The binder covered a largely helical patch on cellular retinoic acid binding protein 2 from birds (Neognathae). Exposed hydrophobic side chains lay there among lysines and arginines, bordered by glycine-containing loops with accessible backbone.

The target sequence was: MPNFSGNWKMKSSENFEELLKALGVNVMLRKIAVAAAAKPAVEIRQDGESFYIRTSTPVRTTEIRFRVGEEFEEQTVDGRPCKSLARWESEKKMVCEQRLLRGDGPKTGWAREMSSDGELILTMTADDVVCTRVYIRE

The starting antibody Fv was: VH: EVQLVESGGGLIQPGGSLRLSCAASGFTRDISLMSWVRQAPGKGLEWVSVILLDGETYYADSVKGRFTISRDNSKNTLYLQMSSLRAEDTAVYYCARIEFPPEYYWGQGTMVTVSS VL: DIQMTQSPFTLSASVGDRVTITCRASQSIDKDLNWYQQKPGKAPKLLIYAASYLYSGVPSRFSGSESGTDFTLTISSLQPEDFATYYCQQDDDSSFTFGQGTKVEIK

Every structure and outcome here was computed, and none was tested by experiment. Numbering runs sequentially along each chain; binder residues carry VH or VL, and unprefixed residues belong to the target.

At the start, the VH loops covered M28, L29 and I32, and CDR-H3 reached across to D78. VL CDR-L2 lay against G24 and the loop from D104 to P106. Salt bridges joined VH E56 to K31 and VL D30 to K21.

After VL D32Q/Y53V in round 1, the binder was predicted to bind about as before. In CDR-L2, VL Y53 had hydrogen-bonded to the A22 backbone and rested against L23, G24, G105 and P106; the short valine gave up these contacts. The CDR-L1 glutamine gained a hydrogen bond to the K21 backbone, while VL D30 lost its salt bridge. Gains may have offset losses, and the starting design remained the running best.

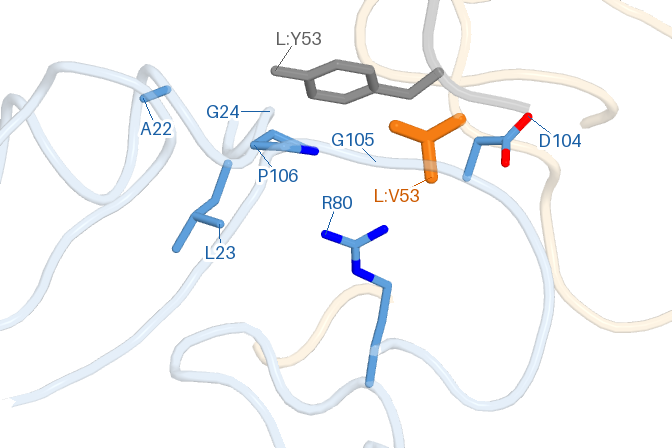
VL Y53V is shown near A22, G24 and P106, with the old side chain gray, the new one orange and target residues blue. The close-ups each come from a single predicted structure, whose polar contacts are dashed; the discussion ignores those that don't recur across predictions.

For binding to the target, VH V50L/L53M in round 2 was predicted to be beneficial. Within CDR-H2, VH position 50 made no lasting target contact before or after, and the methionine met I32 as leucine had. Elsewhere, VH I31 gained A33 and VH F100 lost L29. The longer side chains may have subtly reseated the loops, though the contacts offered no clear explanation. Both edits were carried forward.

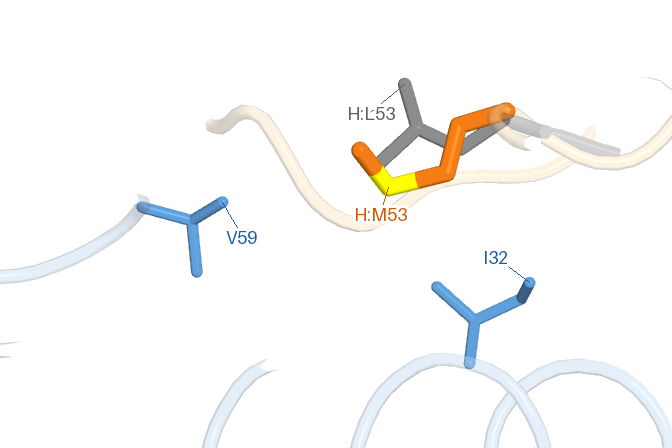
VH L53M is shown with I32 and V59.

Relative to the running best, VL Y53V/L54H in round 3 seemed to disfavor complex formation in the model. Valine again lost the tyrosine's hydrogen bond and broad contact, while histidine, like the leucine before it, only grazed D104. VL A50 gained contact with G24, apparently too little compensation. Because valine had been tolerated in round 1, its partner edit or the changed background probably mattered. The pair was dropped.

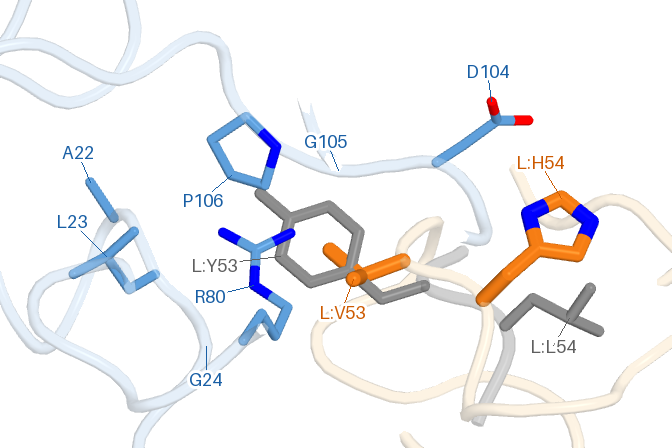
VL Y53V/L54H is shown with A22 to G24, R80 and D104 to P106.

Round 4 introduced VH D54F/F100Y, after which the binder was predicted to bind more loosely. In CDR-H3, VH F100 had touched L20, V25, A33 and D78, whereas tyrosine reached only V25 and L29. Its added hydroxyl may have fitted poorly in this mostly nonpolar spot. The CDR-H2 phenylalanine merely brushed I32, as aspartate had, and neither edit was kept.

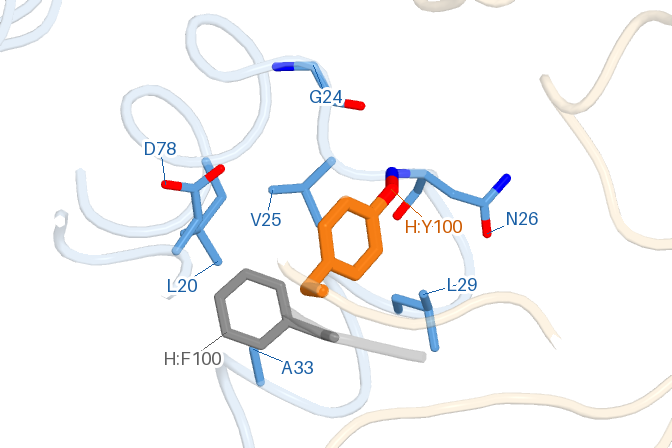
VH F100Y is shown among L20, V25, L29, A33 and D78.

In round 5, VH Y58H/VL Y53L was computed to be roughly neutral for binding. Histidine preserved the CDR-H2 ring contact with M28, but leucine retained only P106 among the VL tyrosine's partners. VH F100 lost D78, and VL D91 exchanged its packing against N26 for a hydrogen bond, perhaps offsetting some loss. The running best stood.

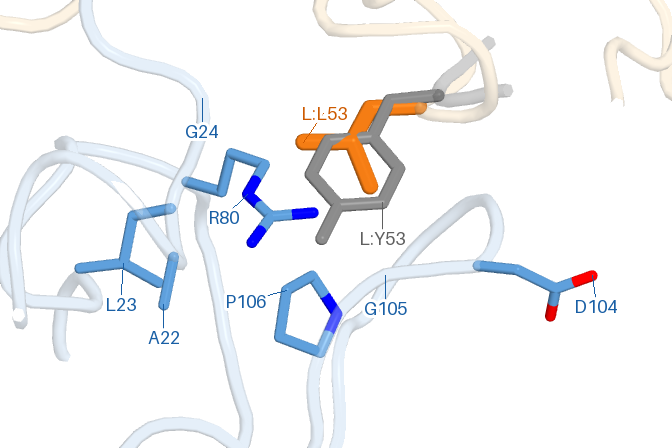
VL Y53L is shown near A22, G24 and P106.

Compared with the running best, VL D30N/Y53A in round 6 seemed to leave predicted complex formation unaffected. Uncharged asparagine lost the K21 salt bridge, and alanine only skimmed R80. However, the binder shifted, bringing VL L54 and VL V58 to R102 while VH gave up contacts with L29, I32 and A33. An unchanged outcome could therefore conceal a rearranged interface. The edits were not retained.

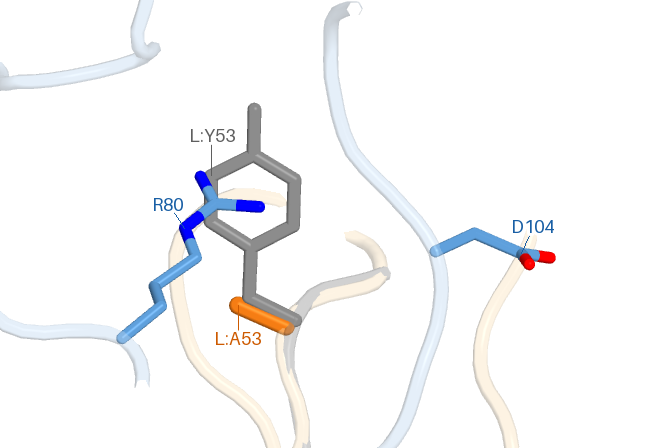
VL Y53A is shown with R80 and D104, the old binder laid onto the new pose.

After VL Y49V/D91L in round 7, the binder was expected to hold the target more loosely. The framework tyrosine had leaned on G24, which valine no longer reached, and nearby VL Y53 lost G24 and G105. In CDR-L3, leucine still touched N26 but offered no polar group to its amide. Either change could have been costly, and both were discarded.

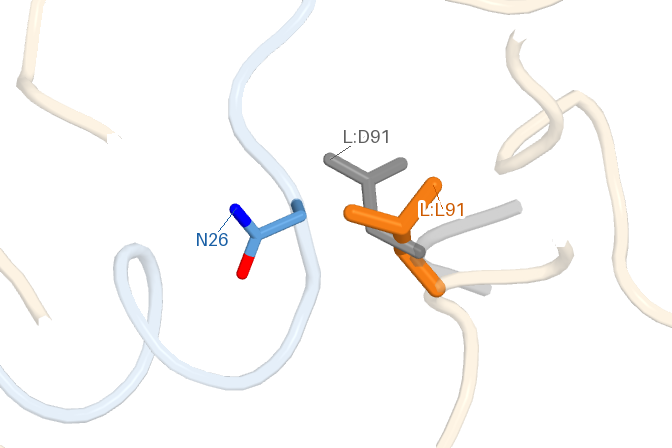
VL D91L is shown beside N26.

For binding, VH L52T/VL Y53P in round 8 was predicted to be detrimental. The CDR-H2 leucine had spanned M28 and I32, but the smaller, more polar threonine kept only I32, and VL S94 also lost M28. Proline surrendered the tyrosine's contacts and may have constrained the CDR-L2 backbone. Thinner coverage by both chains plausibly explained the result, and the running best was unchanged.

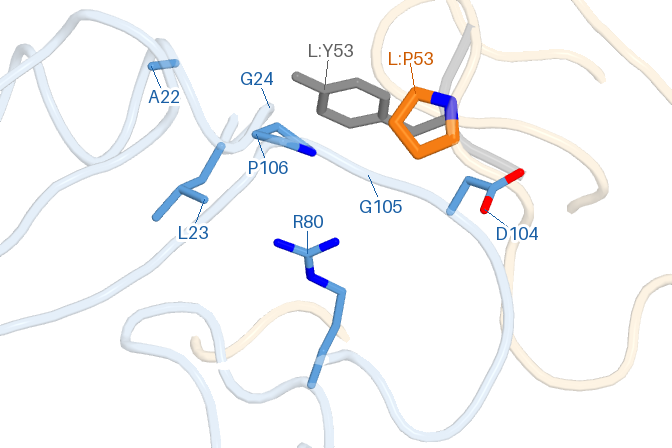
VL Y53P is shown near A22, G24, D104 and P106.

Against the running best, VH L52N/VL Y49L in round 9 appeared to disfavor the modelled complex. Asparagine still met M28 and I32, and leucine still met G24, so lost contacts did not explain it. Chemistry offered a possible reason: a polar amide now faced hydrophobic side chains, and a branched side chain replaced a flat ring against glycine. The pair was set aside.

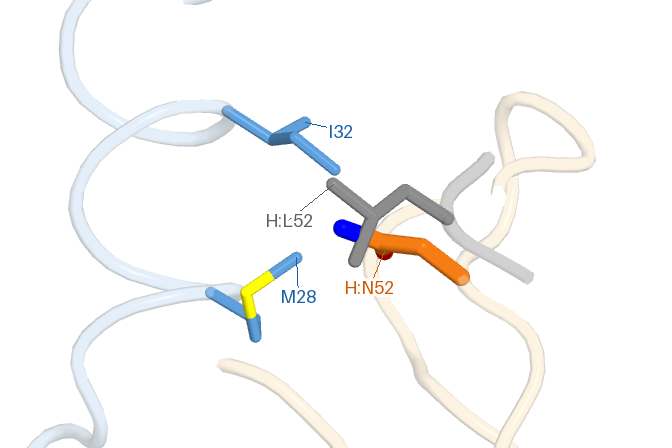
VH L52N is shown with M28 and I32.

With VH D30E/E56Q in round 10, the binder was expected to bind much as before. The longer CDR-H1 acid drew back from V59, and the CDR-H2 glutamine lost the K31 salt bridge. Meanwhile, VH F100 regained L29 and VL D91 formed hydrogen bonds with N26. The bridge was probably either compensated or worth little, as is common where water competes for charged groups. Neither edit was adopted.

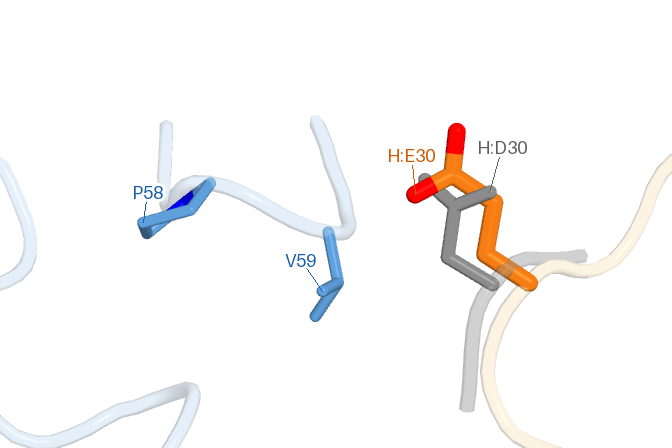
VH D30E is shown with P58 and V59.

In round 11, VH R29D/F100L was computed to benefit binding. Leucine kept V25 and D78, released L20 and A33, and hydrogen-bonded through its backbone to R60. VH P101 and VH P102 settled against R80, suggesting that the smaller side chain let CDR-H3 reseat. VH position 29, in CDR-H1, had no persistent contact in either form, although reversing its charge may have suited this basic patch at a distance. Both edits entered the running best.

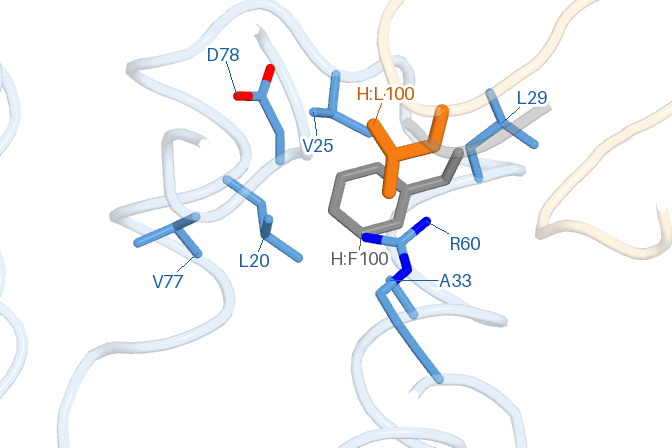
VH F100L is shown among L20, V25, A33, R60 and D78.

Relative to that design, VH Y58R/VL Y53K in round 12 was predicted to disfavor complex formation strongly. Arginine maintained contact with M28 but put a positive charge close to K31. Lysine kept only P106, losing the A22 hydrogen bond, and neighboring VL L54 lost its backbone pairing with D104. Repulsion and lost hydrogen bonds probably added up, and the edits were rejected.

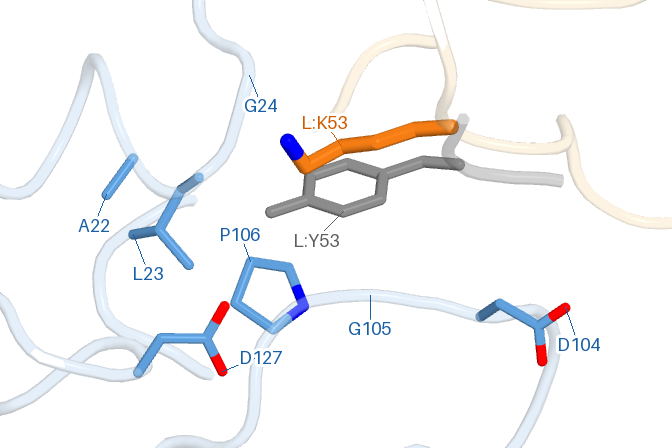
VL Y53K is shown near A22, D104, P106 and D127.

After VL Y49F/D91Q in round 13, the binder was predicted to bind tighter. Lacking the hydroxyl, phenylalanine gave up hydrogen bonds to R80 and the D104 backbone and touched the target only lightly. Where aspartate had simply rested against N26, glutamine added a hydrogen bond to it and paired backbone to backbone with V27. VL D32 also gained a salt bridge with R30, and VH Y58 a hydrogen bond to K31. This polar network plausibly outweighed the losses, and both edits were carried forward.

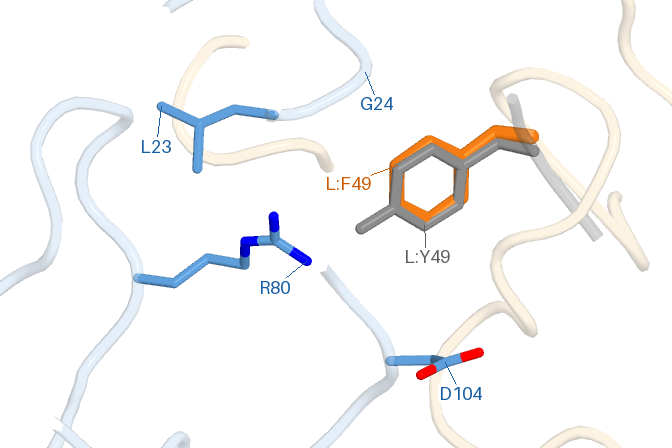
VL Y49F is shown with L23, G24, R80 and D104.

For binding, VH Y58H/VL Y53R in round 14 was modelled as detrimental. Histidine stayed against M28 but lost the K31 hydrogen bond. Arginine bonded to the backbone of L23 instead of A22 and brought its charge near R80, while the VL Q91 pairing with V27 disappeared. The same histidine had been tolerated in round 5, which cast suspicion on arginine, though the background differed. Neither edit was kept.

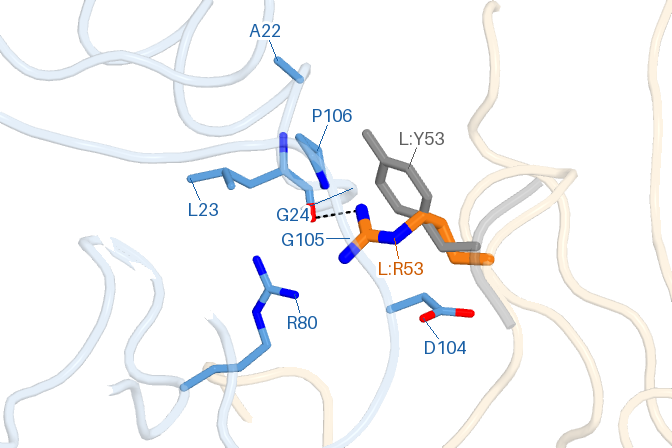
VL Y53R is shown near A22, L23, R80 and P106.

Relative to the running best, VH I98T/VL D32E in round 15 seemed to leave computed complex formation about the same. In CDR-H3, threonine touched L29 as isoleucine had, and in CDR-L1, glutamate preserved the R30 salt bridge. Glutamate also gained a hydrogen bond to the V27 backbone as VL Q91 lost its own, apparently an even exchange. The running best stayed in place.

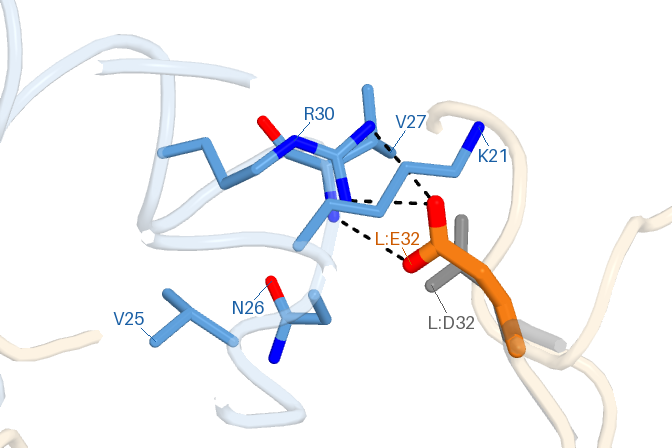
VL D32E is shown with K21, N26, V27 and R30.

After VH L52Y/P101L in round 16, the binder was predicted to bind far more loosely. The bulky tyrosine kept M28 but lost I32, and may have displaced VH Y58, which lost M28 and K31. Replacing the rigid CDR-H3 proline traded G79 and R80 for D78, and the VL D32 salt bridge with R30 vanished too. The disruption extended beyond the edited sites, and the pair was discarded.

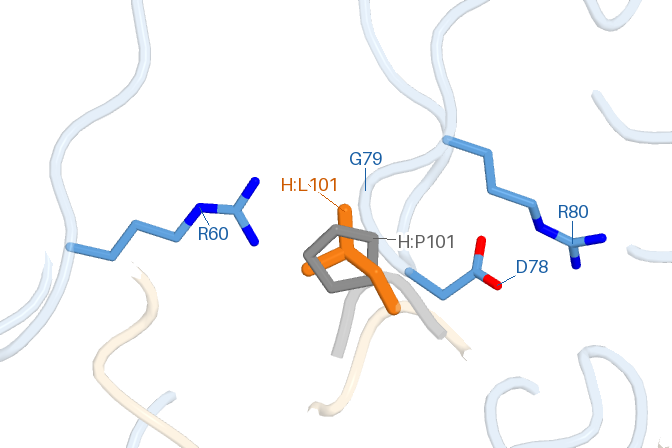
VH P101L is shown with R60, D78, G79 and R80.

The overall best was the round 13 design, combining VH R29D/V50L/L53M/F100L with VL Y49F/D91Q. It was predicted, with a confidently modelled interface, to bind far better than the start.

Its sequence was: VH: EVQLVESGGGLIQPGGSLRLSCAASGFTDDISLMSWVRQAPGKGLEWVSLILMDGETYYADSVKGRFTISRDNSKNTLYLQMSSLRAEDTAVYYCARIELPPEYYWGQGTMVTVSS VL: DIQMTQSPFTLSASVGDRVTITCRASQSIDKDLNWYQQKPGKAPKLLIFAASYLYSGVPSRFSGSESGTDFTLTISSLQPEDFATYYCQQQDDSSFTFGQGTKVEIK

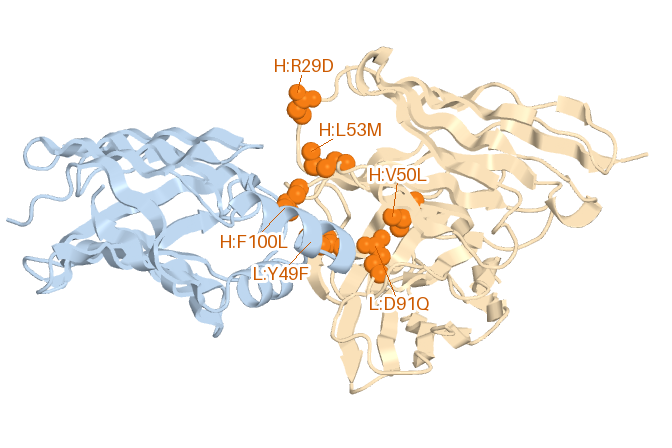
The whole final complex is shown with the target pale blue, the binder pale orange and side chains differing from the start as orange spheres.

Taken together, the predictions favored hydrophobic coverage of M28, L29 and I32, supplied by VH L33, VH L52, VH M53, VH Y58 and VL F96. In CDR-H3, they favored leucine at VH position 100 against V25 and D78, followed by prolines against R80. On the polar side, the preferred design placed VL Q91 at N26 and V27, an acid at VL position 32 opposite R30, and the VL L54 backbone against D104, while keeping an aromatic ring at VL position 49. VL Y53 made broad contact yet was sometimes replaceable by smaller nonpolar residues, and the salt bridges to K21 and K31 appeared dispensable.

Because edits came in pairs, these individual preferences remained inferences. Within that limit, the predictions favored avoiding positive charge at VH position 58 and VL position 53, proline at the latter, polar or bulky replacements for VH L52, tyrosine at VH position 100, aliphatic residues at VL position 49, and loss of VH P101.